# Reviewing a nanobody against a Roseobacteraceae DUF3489 domain

The starting design was a 121-residue nanobody set against a DUF3489 domain-containing protein from Roseobacteraceae, possibly just one domain of it. All structures and binding outcomes here were computed, not measured.

Target: MTEQQSQPLKTDHAKPRPSKLAGRTKSGELCKLLSRRSGATVAQLQSKLDWQPHTIRAAISRLRKAGVTIDLDRSGRSPRYRIVSHGADQ

Starting design: EVQLVESGGGTVQPGGSLRLSCEVSGTNVIRAVVGWDRQAPGKQRELVATIIGANGIIYADSVKGRFAISRDKDKNTVYLEMNNLKPEDTAVYYCDVIVRYPGSDEAYDSWGQGTQVTVSS

Computed backbone of the complex, before any changes:
């Protein structure tokens, strides 16, 4: 992420920060949001990633094609996508 | 707390190979989303490779077929084998993890200080 947005003018000279605080790629942020216990709705993903819904669904489809198990929980008011890392891990 | 230590970077000629290692402590690499990002000078950070869940692996299109990510649960280490390296692969490579703690809804990420890979003719 990055200096993408004009922050206060000193962001071009922001003090060095640990790489842990560097902006995450949007693909990484998608994985992080989908890794939450509750997962994320398309609206939450749209808000956080600033992506259109079709881009979000395409990205999720790409993850599934790559072998990522993503659950779609329709029990609530809005469907939620969640990466299933469960099994012996949980 | 999660800590990550990257190693294995260096300078190679185009077509060369390197193997990056990332020793992880504070979490189990088989229970986390683990991967590698990179950032070249003047460029935005980009995903290189990520292992998600038991079998899911994502690669950036630019490295598909040349890079391979893996993990070793006994050493709690994540690897990135990089083959047929090109000048555009020059970057600082960061190992990263995403962890969800029991009892928390949120996922947290950490990454290390990075290791430099330079591909120059």
């Amino acid at each position: 992420m990055t200096e993408q947005q004009s922050q206060p003018l000193k962001t071009d000279h922001a003090k060095p920060r640990p790489s842990k605080l560097a902006g995450r790629t949007k693909s990484g942020e998608l994985c992080k949001l989908l890794s939450r216990r509750s997962g994320a709705t398309v609206a939450q993903l749209q808000s956080k990633l600033d992506w259109q819904p079709h881009t979000i669904r395409a990205a999720i489809s790409r993850l599934r094609k790559a072998g990522v198990t993503i659950d779609l929980d329709r029990s609530g008011r809005s469907p939620r996508y969640r990466i299933v890392s469960h099994g012996a891990d949980q | 707390e999660v800590q990550l230590v990257e190693s294995g970077g260096g300078t190679v000629q185009p077509g060369g190979s390197l193997r990056l290692s990332c020793e992880v402590s504070g979490t189990n690499v088989i229970r986390a989303v683990v991967g590698w990002d990179r950032q070249a000078p003047g460029k935005q950070r980009e995903l290189v490779a990520t292992i998600i869940g038991a079998n899911g692996i994502i690669y950036a299109d630019s490295v598909k077929g040349r890079f391979a990510i893996s993990r070793d649960k006994d050493k709690n280490t994540v690897y990135l084998e990089m083959n047929n390296l090109k000048p555009e692969d020059t970057a600082v490579y960061y190992c990263d993890v995403i962890v969800r703690y029991p009892g928390s809804d949120e996922a947290y990420d950490s990454w290390g200080q990075g290791t430099q890979v330079t591909v120059s003719s």

Numbering runs sequentially along each chain, not by an antibody scheme.

CDR3 made most of the contacts. Its I98 lay against target C31 and K32, R100 hydrogen-bonded to the backbone of target S35, and A107 rested on target K32 and S35. Binder D105 and E106 formed salt bridges with target R36, and D109 with target R24 and K32. In CDR2, I52 met target V68 and I83, I57 made a backbone hydrogen bond with target A66, and I58 leaned on target L63. Framework W111 covered target S19 and L21.

## Mutant 1

With V to P at position 33, I to V at 58 and I to L at 98, the variant looked like a worse predicted binder than the starting design. Position 33 still only grazed target S35. The shorter V58 loosened its hold on target L63, and L98 kept target K32 but lost C31. The pose shifted and binder E106 lost its salt bridge. Thinner hydrophobic contact may explain the decline.

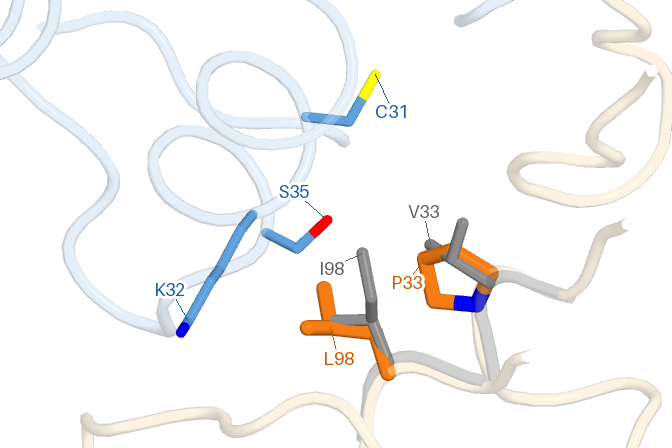
Replacements I to L at 98 and V to P at 33 near target C31, K32 and S35, with old side chains gray, new ones orange and target residues blue. Each close-up shows one of several predicted models, with close polar atoms joined by dashes; a bond that most other predictions lack is treated as absent in the text.

## Mutant 2

The effect of I to L at position 30, G to Q at 56 and I to Y at 98 was much weaker predicted binding. No reliable pose emerged. Binder I30 had made no steady contact, but G56 had skimmed target A66 to V68 and I98 had sat against a target helix, so larger side chains may have crowded either site.

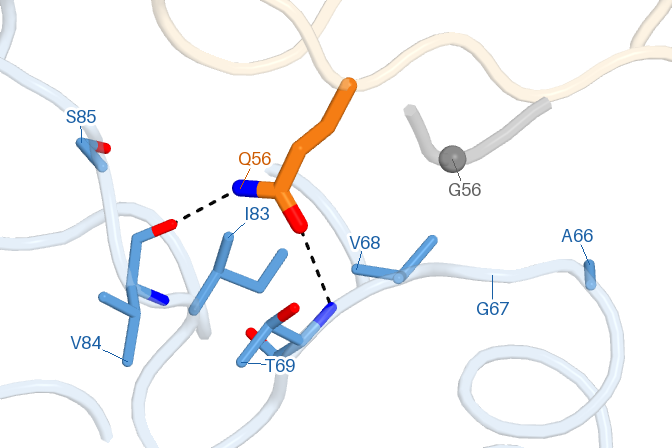
G to Q at 56, near target A66, G67 and V68.

## Mutant 3

Replacing N with L at position 55 and D with W at 109 pushed predicted binding sharply downward. The complex could not be placed with confidence. Binder N55 had only brushed target A66 and G67, while D109 had paired with target R24 and K32, where a bulky indole may not fit.

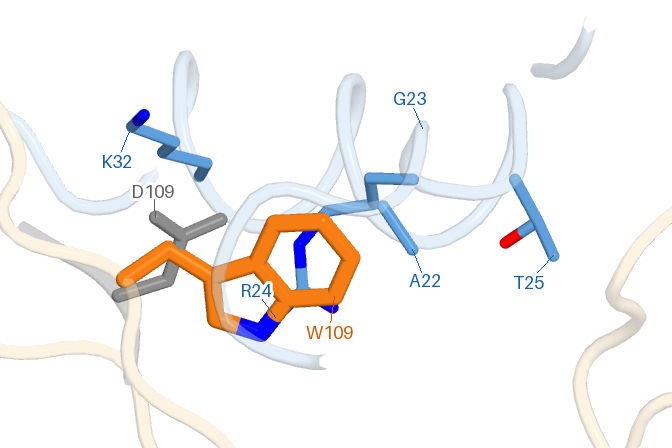
D to W at 109, laid onto the earlier pose near target R24 and K32.

## Mutant 4

The variant with I to W at position 57, D to H at 105 and E to Q at 106 looked far worse in prediction. It found no dependable pose. Both acids facing target R36 were gone, including D105, which had also hydrogen-bonded to target R37 and S38. That loss is a plausible cause, though W57 also added bulk beside target A66.

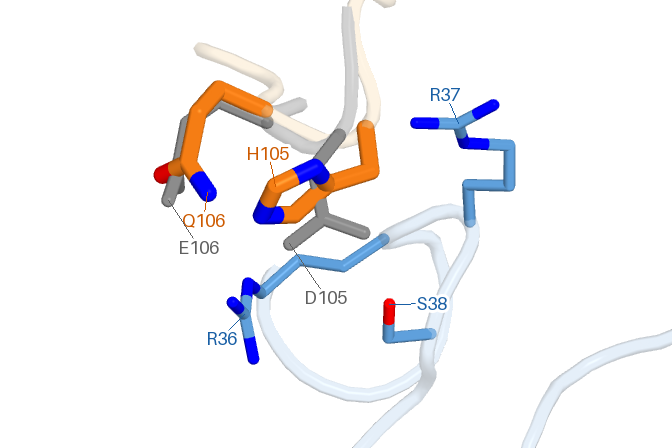
D to H at 105 and E to Q at 106, laid onto the earlier pose near target R36, R37 and S38.

## Mutant 5

The effect of I to L at position 58, S to F at 104 and D to G at 109 was stronger predicted binding. In a shifted pose, L58 lay against target R62 instead of L63, and F104, like the serine, barely reached target R37. G109 gave up both salt bridges, yet binder I52 gained target C31 and D105 settled against target R36. Removing a side chain may have let the nanobody seat better, though no replacement was isolated. This became the working design.

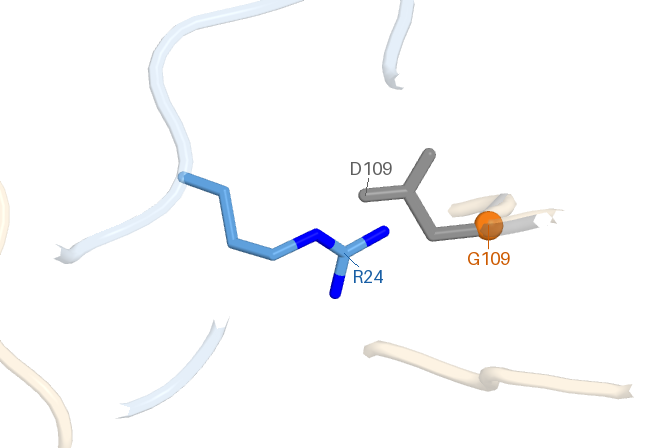
D to G at 109 near target R24, with the old binder laid onto the new pose.

## Mutant 6

Changing I to P at position 30 and E to Q at 106 moved predicted binding essentially nowhere. Position 30 stayed off the target. Neutral Q106 lost the salt bridge to target R36, while a shift brought binder A54 against target H86. The second acid thus seemed dispensable with D105 present. Neither replacement was kept.

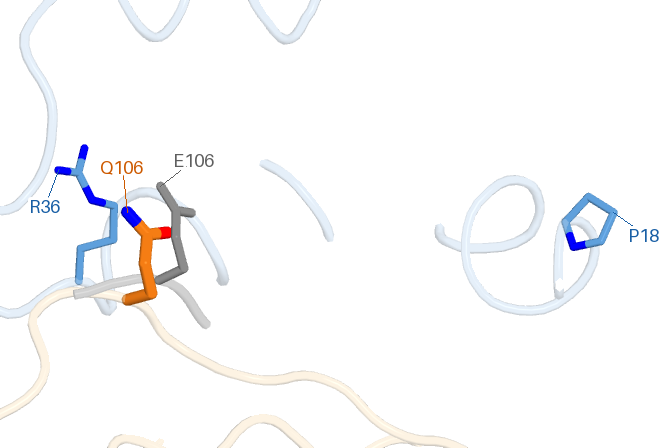
E to Q at 106, near target P18 and R36.

## Mutant 7

With R to P at position 31 and A to T at 32, the variant looked like a better predicted binder than the working design. Neither CDR1 residue had held a steady contact. Now T32 rested on target S85 and P31 brushed target H86. As the pose shifted, binder I30 also met H86 and binder K73 hydrogen-bonded to it. Engaging this loop probably helped, and both replacements were carried forward.

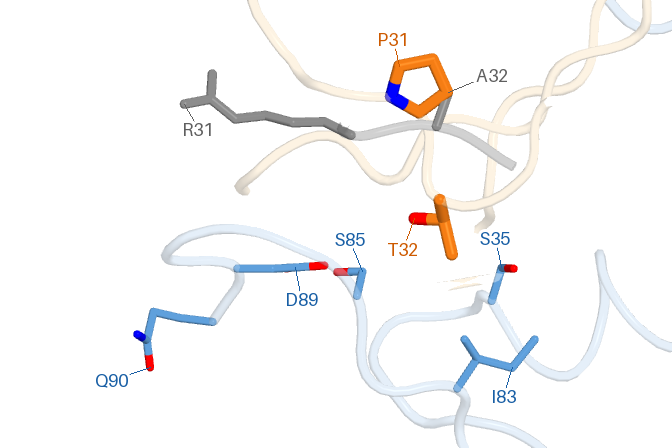
A to T at 32 and R to P at 31, near target S35, I83 and S85.

## Mutant 8

With T to S at position 32 and S to G at 110, binding was predicted to weaken. Lacking threonine's methyl group, S32 left target S85 and only grazed target S35, while G110 came faintly into contact with target R24. The pose moved, and binder I30 and K73 let go of target H86, suggesting that the previous gain had come undone.

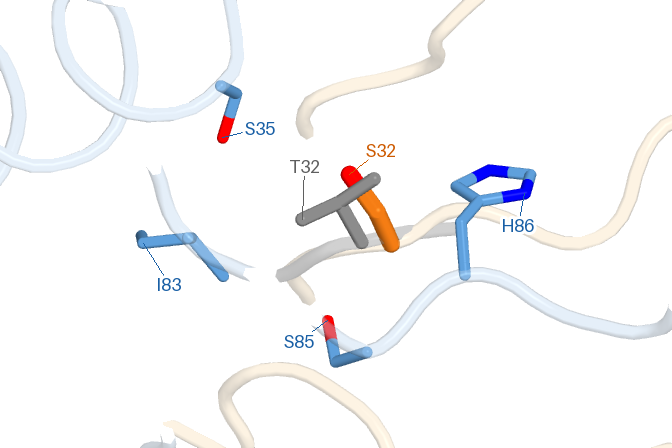
T to S at 32, near target S35, I83, S85 and H86.

## Mutant 9

Replacing R with Y at position 100 and A with W at 107 drove predicted binding steeply downward. No credible pose remained. Binder R100 had hydrogen-bonded to target S85 and the backbones of S35 and I83, and paired with target D89. Tyrosine is unlikely to reproduce that network, and tryptophan may have overfilled the space A107 occupied against target S35.

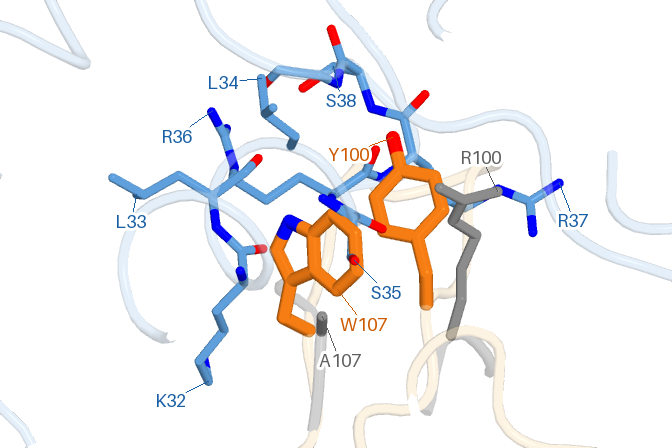
R to Y at 100 and A to W at 107, laid onto the earlier pose near target K32, S35 and R37.

## Mutant 10

The variant with A to W at position 54 and E to D at 106 looked neither better nor worse in prediction. W54 spread across target V84, S85 and H86, and D106 kept the salt bridge to target R36. However, binder K73 lost its bond to target H86 and R100 its bridge to target D89, perhaps cancelling the gain. The working design stood.

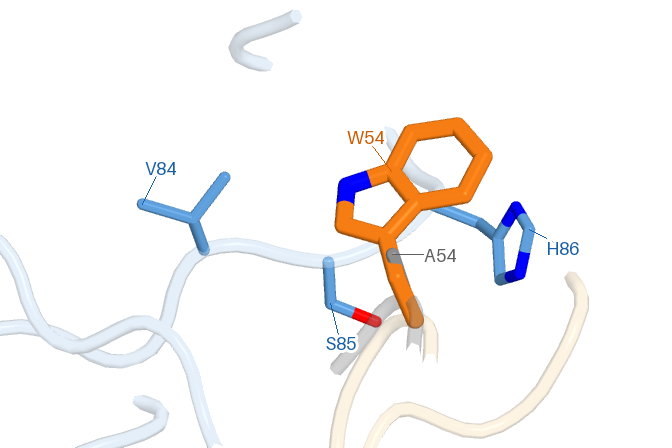
A to W at 54, near target V84, S85 and H86.

## Mutant 11

The effect of P to F at position 31, I to L at 57 and Y to V at 108 was weaker predicted binding. L57 preserved the backbone bond to target A66, F31 only skimmed target S85, and V108 lost a light contact with target K32. In the shifted pose, binder I30, T32 and L58 left target H86, S85 and R62 respectively. New contacts, including a hydrogen bond from binder T32 to target S35, apparently did not compensate.

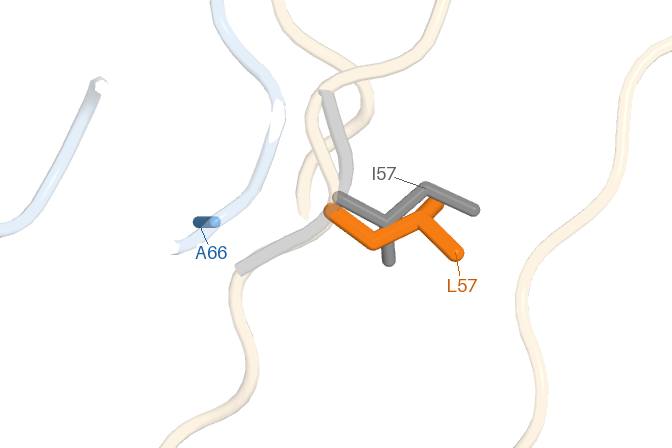
I to L at 57, near target A66.

## Mutant 12

Changing T to Y at position 32 and G to R at 109 sent predicted binding far downward. Both side chains gained contacts: Y32 lay against target S35, I83 and S85 and hydrogen-bonded to target D89, while R109 met target K32 and paired with target E29. But the pose moved, separating binder I52 from target C31, K73 from target H86 and D96 from target R24. The added bulk probably displaced more useful interactions.

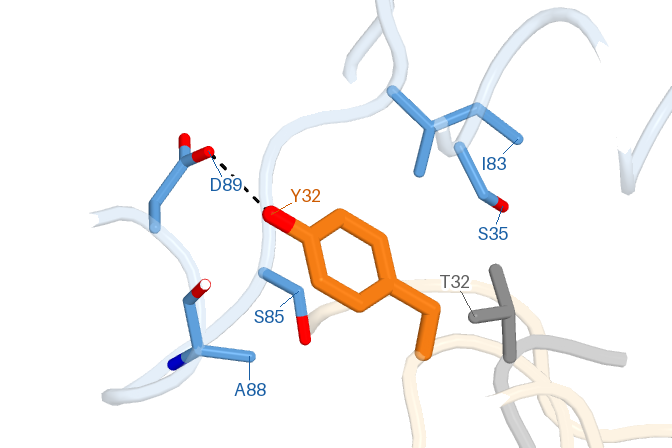
T to Y at 32, near target S35, I83, S85 and D89.

## Mutant 13

With Y to W at position 101 and E to D at 106, the variant looked like a better predicted binder. W101 just reached target R37, where tyrosine had made no steady contact, and D106 retained the bridge to target R36. Binder T32 lost target S85 and R100 lost target D89, so the contacts do not explain the gain. D106 had brought no net benefit alongside W54, which tentatively points to W101. Both replacements entered the working design.

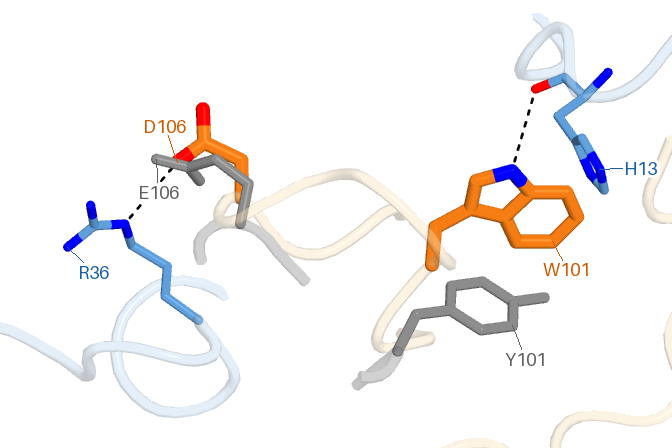
E to D at 106 and Y to W at 101, near target H13 and R36.

## Mutant 14

With R to T at position 100 and Y to D at 108, binding was predicted to weaken. T100 kept a hydrogen bond to the backbone of target S35 but lost those to target I83 and R37. D108 gave up the ring's contact with target K15 and P16, and binder A107 lost its bond to target K32. The shorter side chains seemed to lack the necessary reach.

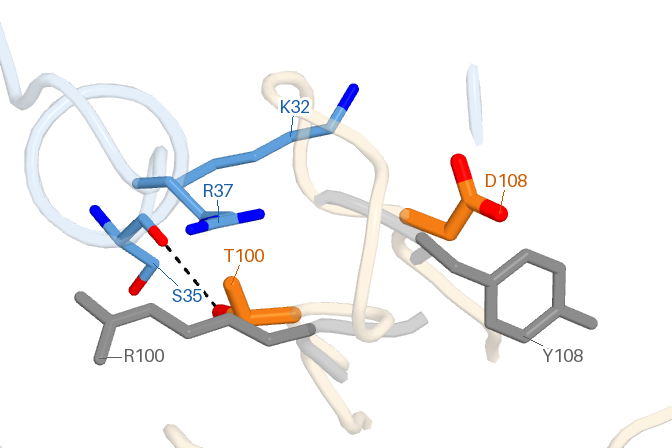
R to T at 100 and Y to D at 108 near target K32, S35 and R37, with the old binder laid onto the new pose.

## Mutant 15

Replacing Y with F at position 108 and G with F at 109 pushed predicted binding strongly downward. F108 left target K15 and P16, while F109 pressed against target K32. The pose shifted, and binder I52, D96 and R100 lost their links to target C31, R24 and S35. The first two losses echoed mutant 12, suggesting again that bulk at 109 unseated the nanobody.

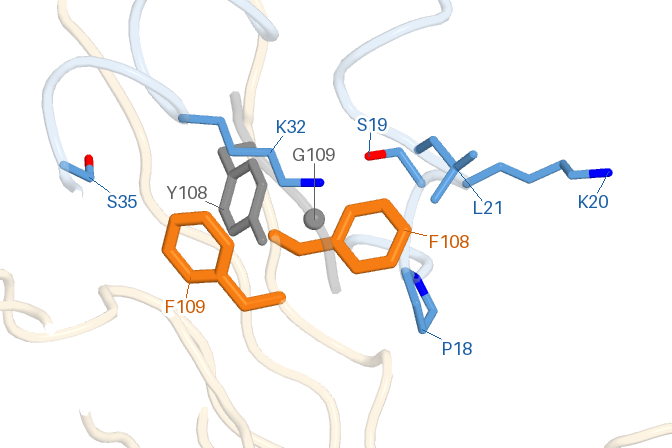
Y to F at 108 and G to F at 109 near target P18, S19 and K32, with the old binder laid onto the new pose.

## Mutant 16

The variant with G to N at position 53 and R to P at 100 looked like a much worse predicted binder. N53, like glycine, made only glancing contacts around target I83 and V84. P100, which cannot donate hydrogen bonds, held no steady contact. In the shifted pose, binder D105 and D106 both lost target R36, so R100 may have helped position the whole loop.

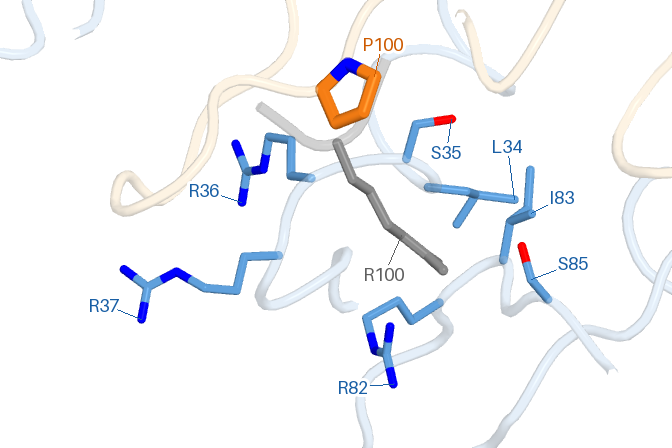
R to P at 100, near target S35, R36, R37 and I83.

## Mutant 17

The effect of P to D at position 31 and L to R at 58 was far weaker predicted binding. No trustworthy pose was found. Binder P31 had lacked steady contact, whereas L58 had rested on target R62 and A66. An arginine there would plausibly be repelled by R62, although the CDR1 change may also have contributed.

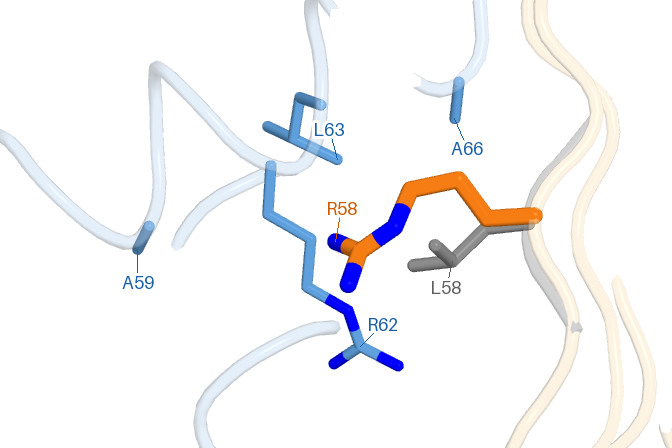
L to R at 58, laid onto the earlier pose near target R62, L63 and A66.

## What the target wants

Mutant 13 was the best design overall, with a confidently modelled interface and far better predicted binding than the start. It carried P31, T32, L58, W101, F104, D106 and G109.

Final design: EVQLVESGGGTVQPGGSLRLSCEVSGTNVIPTVVGWDRQAPGKQRELVATIIGANGILYADSVKGRFAISRDKDKNTVYLEMNNLKPEDTAVYYCDVIVRWPGFDDAYGSWGQGTQVTVSS

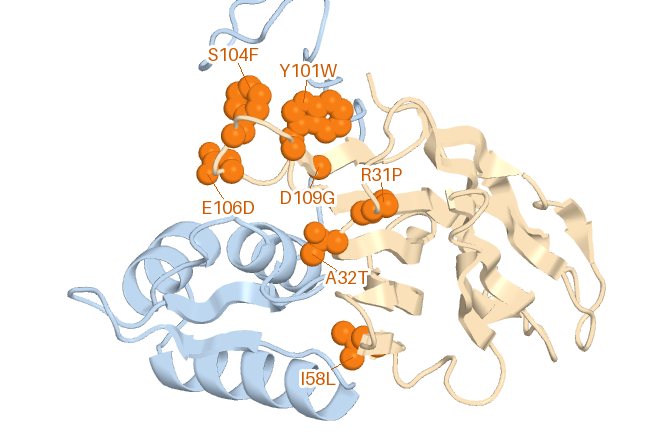
The final complex, with the target pale blue, the binder pale orange and side chains that differ from the start as orange spheres.

The predictions favor a CDR3 that grips target S35 to S38, with arginine at 100 bonding to target backbone and aspartate at 105 pairing with target R36. An acid at 106 seems optional. They also favor keeping D96 opposite target R24, a small residue at 107, tyrosine at 108 against target K15 and P16, and W111 over target P18 and S19.

Aliphatic binder residues suit the remaining core: I98 at target C31 and K32, I52 at target C31, V68 and I83, and L58 at target R62 and A66, beside the backbone bond from I57. In CDR1, P31 with T32 fared best, with the threonine ending against target S35 and I83.

The predictions argue against bulk at binder positions 32, 107 and 109, positive charge at 58, and removing R100 or D105. Glycine did best at 109 despite forgoing salt bridges. Since replacements always came in groups, these preferences are inferences, but preserving the nanobody's overall seating appeared to matter more than adding local contacts.